# A helical minibinder against a bacterial PilZ domain protein

The target was a bacterial protein containing a PilZ domain, a fold often associated with the signalling molecule cyclic di-GMP.

Target sequence: MATAFEQNNSPGIKARWPVTILSNRCLIEGESRNITANGILARCKKPLDENETYRIVITLPNRRYVAVTGKVTWSNLDGIDPNGTFSDMAFYFVELPEEDRSLLNQAVSAQLA

The site was built around strands carrying the target's L22, L27, R55 and R64 to A67. Beside them lay loops containing S23 to C26, K46 and R63, and a helix bearing the acidic E98, E99 and D100. The starting binder had 63 residues and met this surface with two helices and their connecting loop.

Starting binder: QITISKSMSPDEVANIVVKNHRALNRYLENSDDDYDREYLKLEKNFKDLIKLAKKYYKELEKQ

Folding the sequences together gives this model.
Amino acid sequence: MATAFEQNNSPGIKARWPVTILSNRCLIEGESRNITANGILARCKKPLDENETYRIVITLPNRRYVAVTGKVTWSNLDGIDPNGTFSDMAFYFVELPEEDRSLLNQAVSAQLA
Amino acid sequence: QITISKSMSPDEVANIVVKNHRALNRYLENSDDDYDREYLKLEKNFKDLIKLAKKYYKELEKQ
């Protein structure tokens, strides 16, 4: 079965890009798993609260950075390490300024090439 | 050059991180060379800022 993230955001690209996720309570490091125009699936070192918003800094391969505001819309608890040290989290982009969108689109396109 | 203190709110810290990444990107829009000396300095400053932010949140988690 396709994940809820994949069903909601088209196929996207499989990219392993570092991410830094910030909220009012924590900073969490992770790595992307899949990236679309409207969202990101990231593997995070600890679970995040669903339906909260986060600032997400994505490190692109060309040494540029994209900062987005995303909302956690789904998590895959079945993918969590039995020790509970990470989880896959889907984020929907609720705020993505035009300059960041342009850089993200360029990086996604370069990866598909 | 940029500092993060315990008196700052988490929202202020997040805003500083976001604002500084955009300064780096904006420099690259106007540069012909991704490896010039000024870019490398700005990139290092941004990476150092992330380290400071990580320390800030690590202390916040202890509260």

Nothing here was measured at the bench: the structures and all effects on binding were computational predictions. Each candidate was made from the best design up to that point, called the template, and compared with it.

## The strand edge and the loop beside L27

H21Q, in the binder's first helix, ranked higher than the starting design. The histidine had lain against the target's Y65, V66 and A67, hydrogen-bonding to the backbone of A67 and to D100. Glutamine kept the packing and the bond to D100, while its backbone partner became Y65. The binder's E43 also gained a hydrogen bond to Y65. A flexible amide that can both donate and accept may have suited this exposed backbone better than a rigid ring. This candidate became the template.

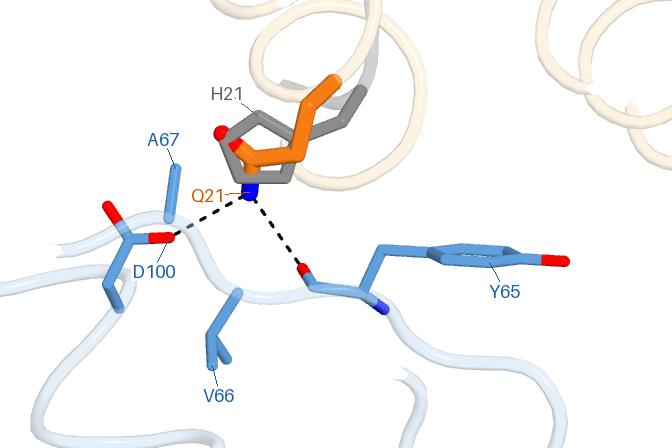
H21Q with the target's Y65, V66, A67 and D100, showing the old side chain in gray, the new one in orange and target residues in blue. Each close-up shows one of several predicted models, with close polar atoms joined by dashes; the description keeps to bonds found in a majority of the models.

With N25M and Y57D together, computed binding fell sharply, and the binder could no longer be placed reliably. In the template, N25 had hydrogen-bonded to the target's Y65 backbone and D100 and touched L103. Y57, in the second helix, had rested on the target's R25, C26 and L27 while bonding to the S23 backbone. Methionine could not offer the same polar contacts, and aspartate lacked the ring's reach and surface, so either mutation could have been responsible.

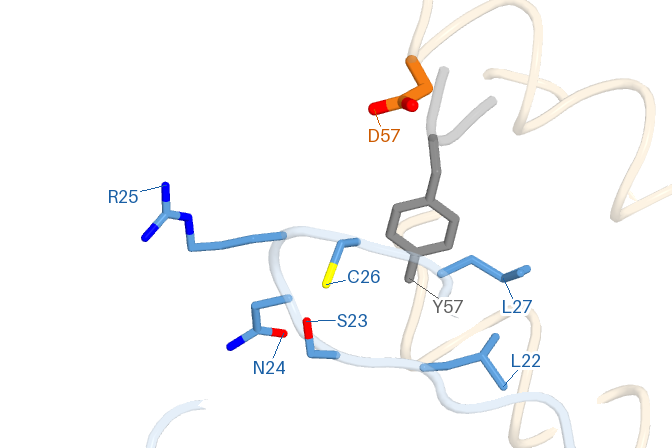
Y57D, laid onto the earlier design's pose, with the target's L22 to L27.

R22V with Y57W also ranked far lower, with no dependable bound structure. The binder's R22 had formed salt bridges to the target's E99 and D100, which valine could not make. Tryptophan kept position 57 aromatic, but was bulkier and lacked the hydroxyl that could reach the S23 backbone. Their separate effects were unresolved.

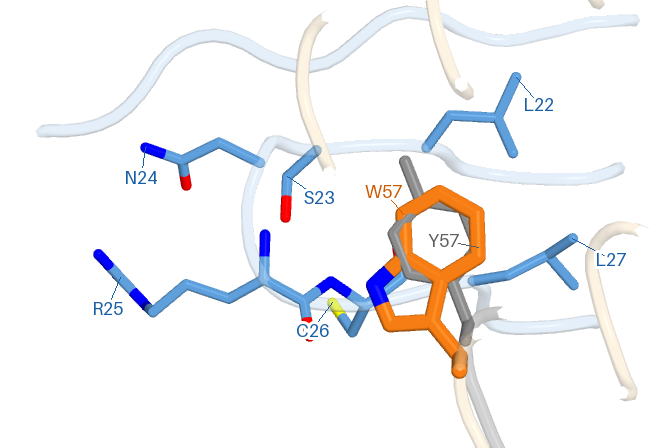
Y57W with the target's L22 to L27.

## Around R55, R64 and L22

N15D left computed binding about where it was. In the first helix, a hydrogen bond to the target's R55 became a salt bridge. Exposed charges give up favorable contacts with water when they pair, which may explain why the added charge bought nothing. The template kept asparagine.

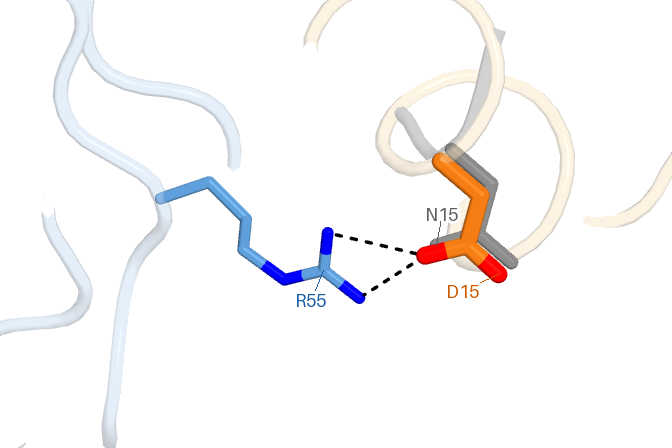
N15D with the target's R55.

L28Y made no appreciable difference to the ranking and was not retained. Leucine and tyrosine both leaned against the target's R64 from near the end of the first helix. The binder's Y39 gained contact with R64, but its K47 came close to the like-charged R63 of the target, so small gains and costs may have cancelled.

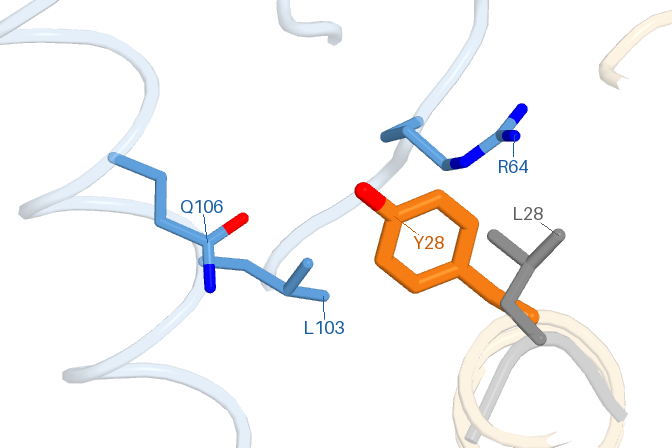
L28Y with the target's R64, L103 and Q106.

Computed binding went down with A14L and F46M. The binder's position 14 still touched the target's L22, while methionine at 46 kept the phenylalanine's contact with the target's Y65 but lost that with V57. Along the first helix, N15 lost its bond to R55, V17 left L22 and Q21 left A67. A larger residue at 14 might have propped that helix away from the strands, though the loss of the ring could also have mattered.

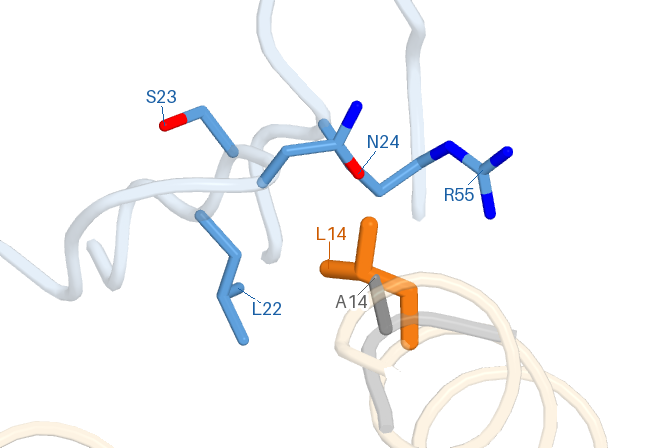
A14L with the target's L22, S23, N24 and R55.

V17A, on its own, sent computed binding steeply down. The binder's valine had sat against the target's L22, and with alanine there was no trustworthy model of the complex. Removing so little carbon probably opened a gap in a close hydrophobic fit, or weakened the binder's own packing beneath it.

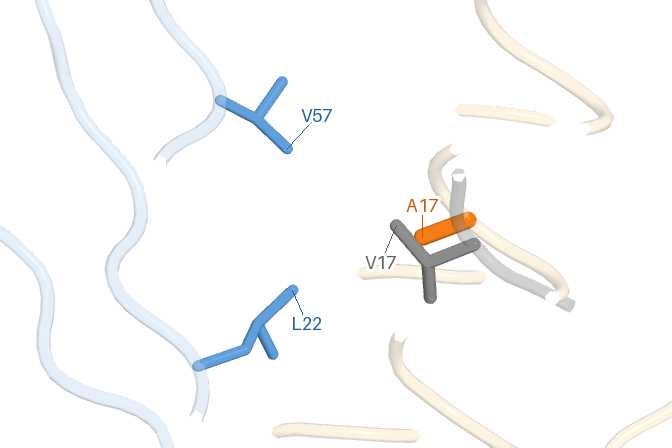
V17A with the target's L22 and V57.

## The second helix and the strand surface

A53L ranked far below the template. The binder's alanine had only grazed the target's L27, and the leucine variant had no reliable placement. A faint contact did not necessarily mean spare room: leucine may have crowded the target or the neighboring binder side chains.

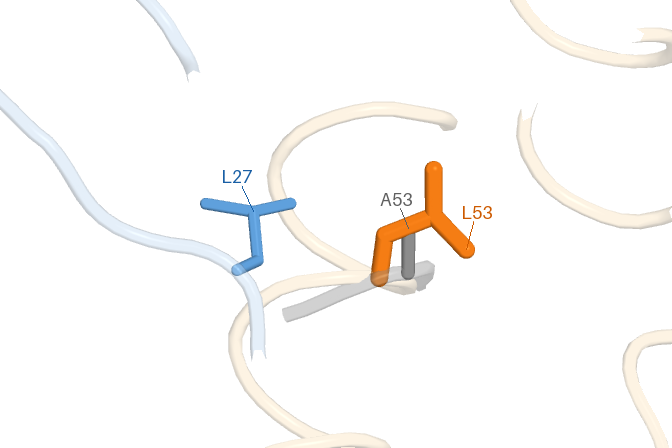
A53L with the target's L27.

Combining N25W with Y57M caused a large drop in computed binding, again leaving the binding mode uncertain. Tryptophan put a bulky ring where the binder's N25 had bonded to the target's Y65 backbone and D100. Methionine at 57 remained hydrophobic, but offered neither a flat face for the target's R25 to L27 nor a hydroxyl for S23. Both substitutions were plausible causes.

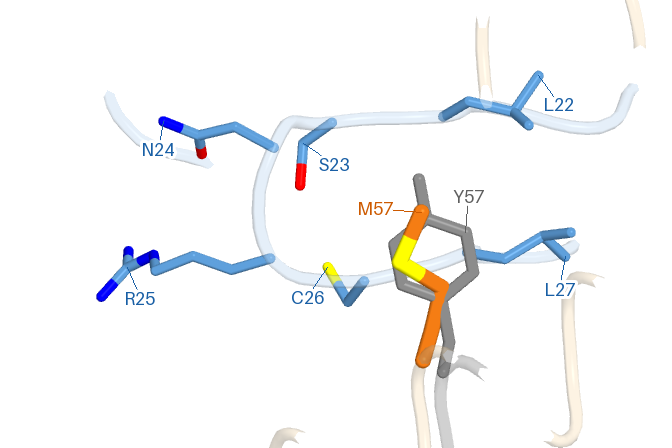
Y57M with the target's L22 to L27.

The pair Q21F and F46L ranked level with the template and was not adopted. Phenylalanine at 21 gave up the glutamine's hydrogen bonds and settled against the target's V57 and Y65, the residues that the binder's F46 had covered. Leucine at 46 only brushed Y65, and the binder's Y39 and E43 lost hydrogen bonds to the target. The new ring may have filled in for the old one, exchanging polar contacts for packing without net benefit.

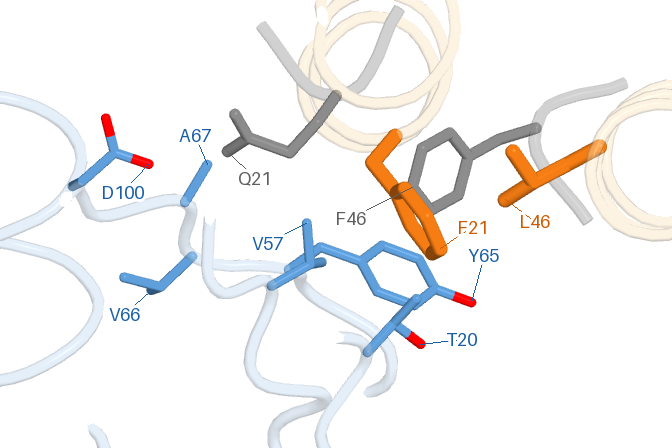
Q21F and F46L with the target's T20, V57, Y65, V66, A67 and D100.

## Near D100 and the rim of the site

Computed binding rose with N25S and R37P. Serine kept the hydrogen bond to the target's D100 but gave up the asparagine's contacts with the Y65 backbone and L103. Position 37, near the start of the second helix, made no lasting target contact as either residue, although nearby D34 of the binder gained a salt bridge to the target's R63. Proline may have steadied the start of that helix, or serine may have fitted more easily; neither was tested alone. Both entered the template.

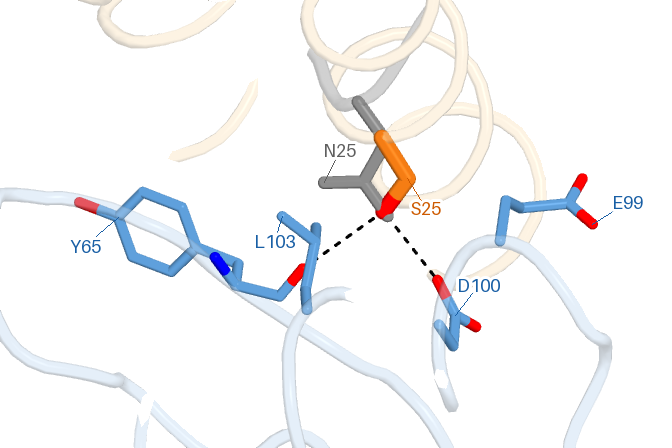
N25S with the target's Y65, E99, D100 and L103.

R22H with E61W ranked much lower. Histidine still touched the target's P97, but its link to D100 was a hydrogen bond in place of a salt bridge. At the end of the second helix, tryptophan traded a salt bridge with the target's K46 for packing against R25 and C26 and a bond to the R25 backbone, while the binder's L60 lost contact with R25. The new contacts apparently did not make up for the lost charge pairing.

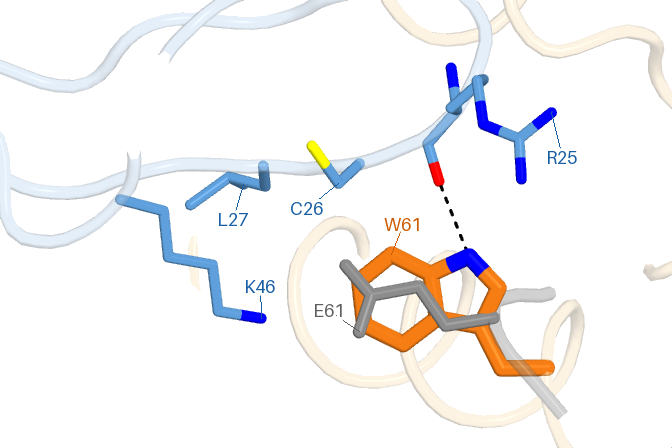
E61W with the target's R25, C26, L27 and K46.

D11A and Y57W together lowered computed binding. The binder's D11 had no steady partner in this template, and alanine only skimmed the target's N24. This time tryptophan could be modelled in place, lying across the target's N24 to L27 without the bond to S23. The binder's V18 and L60 also lost their contacts with A67 and R25. The larger ring could therefore be accommodated, though perhaps at a cost to the surrounding fit; D11A may have contributed too.

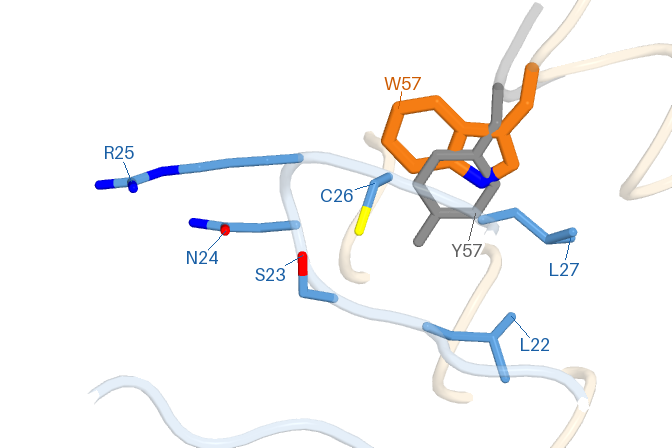
Y57W with the target's L22 to L27.

Taken alone, R22W ranked lower. Arginine had touched the target's P97 and paired with D100, whereas tryptophan scarcely reached D100. The binder also lost the bond from S25 to D100 and the salt bridges from R26 to E99 and D34 to R63. Together with the valine and histidine candidates, this suggested that a long, positive side chain helped seat the helix beside the acidic patch.

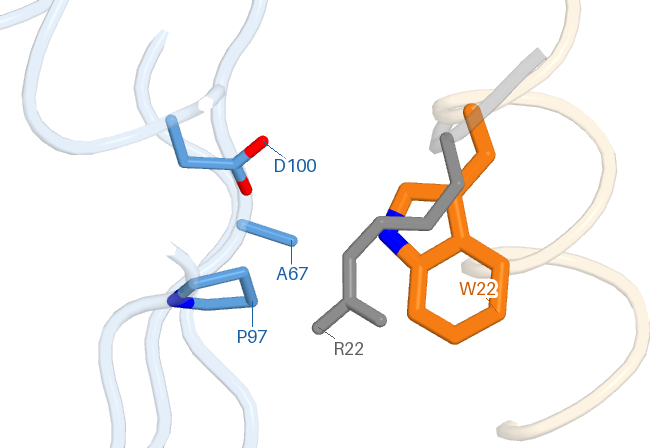
R22W with the target's A67, P97 and D100.

## Y65 and the charged residues around it

Computed binding declined with D11E and F46D. Glutamate at 11 made only a glancing contact with the target's N24. Aspartate at 46 lost the target's V57 and hardly met Y65, and the binder's Q21 lost its bond to the Y65 backbone and its contact with V66. New bonds to A67 and R64 did not compensate. A charge on this nonpolar patch seemed the likelier cause, although the mutations were not separated.

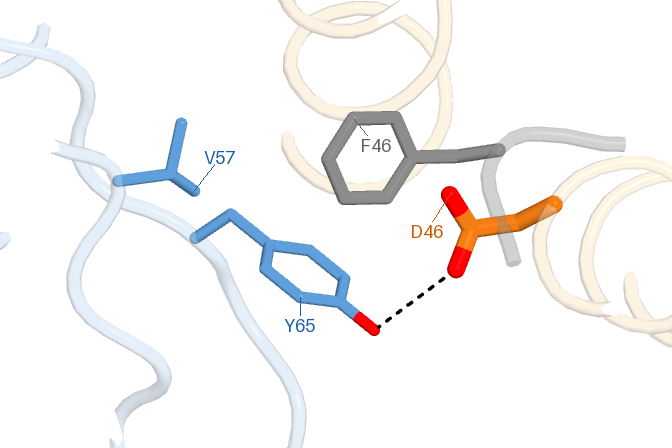
F46D with the target's V57 and Y65.

The candidate carrying E29R and D34V ranked higher and became the template. The binder's E29 had sat close to the target's like-charged E99; arginine removed that repulsion while only lightly touching E98 and E99. In the connecting loop, valine gave up the aspartate's salt bridges to the target's R63 and R64, but kept the backbone hydrogen bond to R63 and lay against both arginines. Better charge matching, or nonpolar contact with the arginine stems, could each have explained the gain.

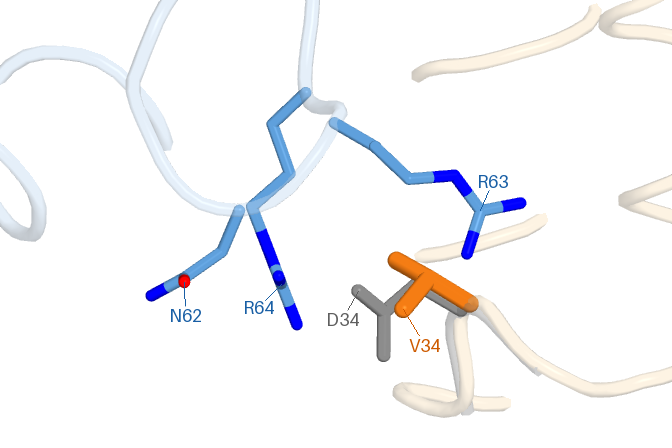
D34V with the target's N62, R63 and R64.

R26P with F46R brought computed binding down a long way. The binder's R26 had formed a salt bridge with the target's E99, which proline lost, and a proline within the first helix risked distorting it. Arginine at 46 touched and hydrogen-bonded to Y65 but left the target's V57. The binder's Q21 meanwhile lost its hold on Y65 to A67. Either a strained helix or a misplaced charge could have caused that rearrangement.

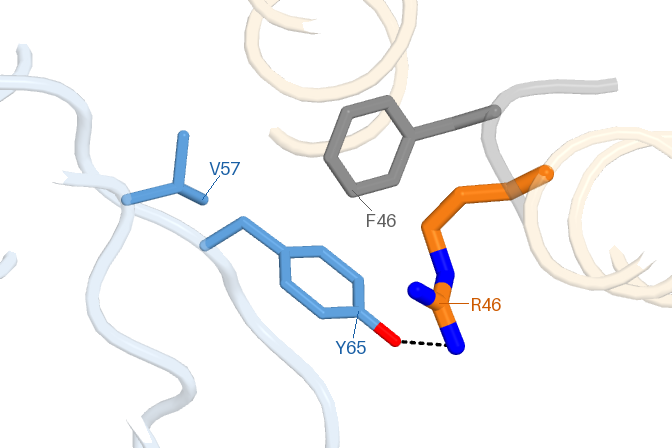
F46R with the target's V57 and Y65.

## The strands at T20 and R55

I50M raised computed binding. Isoleucine, in the second helix, had made no persistent target contact, whereas methionine reached the target's T20. The longer, unbranched side chain probably filled space that isoleucine could not, outweighing a lost packing contact between the binder's R26 and E99. It was carried into the template.

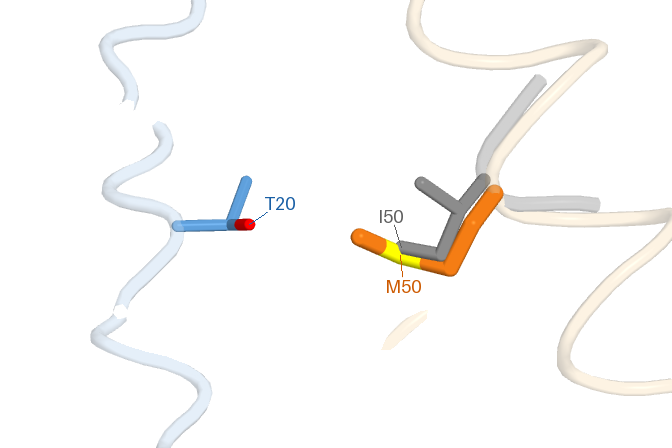
I50M with the target's T20.

N15D, tried on this newer template, again ranked about the same. The hydrogen bond to the target's R55 once more became a salt bridge, suggesting that either polar partner served equally well. Asparagine stayed.

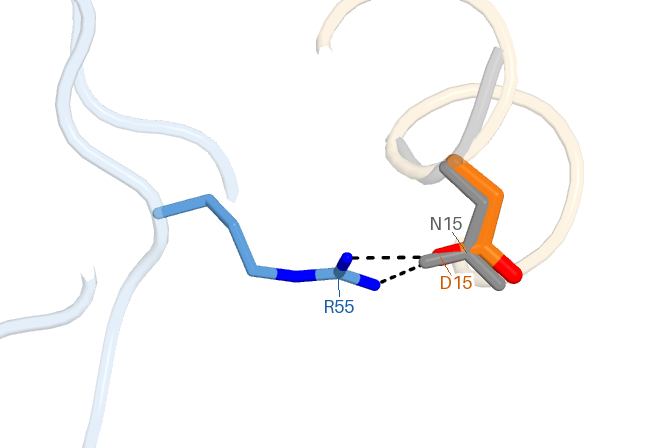
N15D with the target's R55.

## The complete interface

The best design was the I50M candidate, which also carried H21Q, N25S, E29R, D34V and R37P. It ranked far higher than the starting binder, and its interface was predicted with confidence.

Final binder: QITISKSMSPDEVANIVVKNQRALSRYLRNSDDVYDPEYLKLEKNFKDLMKLAKKYYKELEKQ

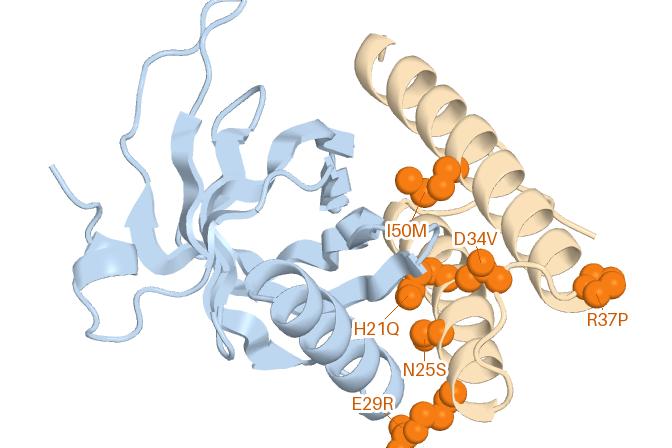
The whole final complex, with the target in pale blue, the binder in pale orange and side chains that differ from the start as orange spheres.

The predictions favored a closely fitted nonpolar center. In the binder, this meant valine at 17 against the target's L22, alanine at 53 near L27 and methionine at 50 reaching T20. The evidence for alanine at 14, a phenyl ring over the target's Y65 and tyrosine at 57 along R25 to L27 came from paired mutations and was less certain.

Around that center, they favored polar side chains matched to the target: glutamine at 21 for the backbone of Y65 to A67 and for D100, a small polar residue at 25, and arginines at 22, 26 and 29 toward P97 and the acidic helix. Glutamate at 61 paired with the target's K46. Valine at 34 and proline at 37 belonged to higher-ranking designs, while salt bridges from positions 15 and 34 appeared dispensable.

The clearest changes to avoid were shrinking binder position 17, enlarging 53 and putting tryptophan at 22. With less certainty, the predictions also argued against replacing the tyrosine at 57, bulk at 25, charge at 46 and proline within the first helix.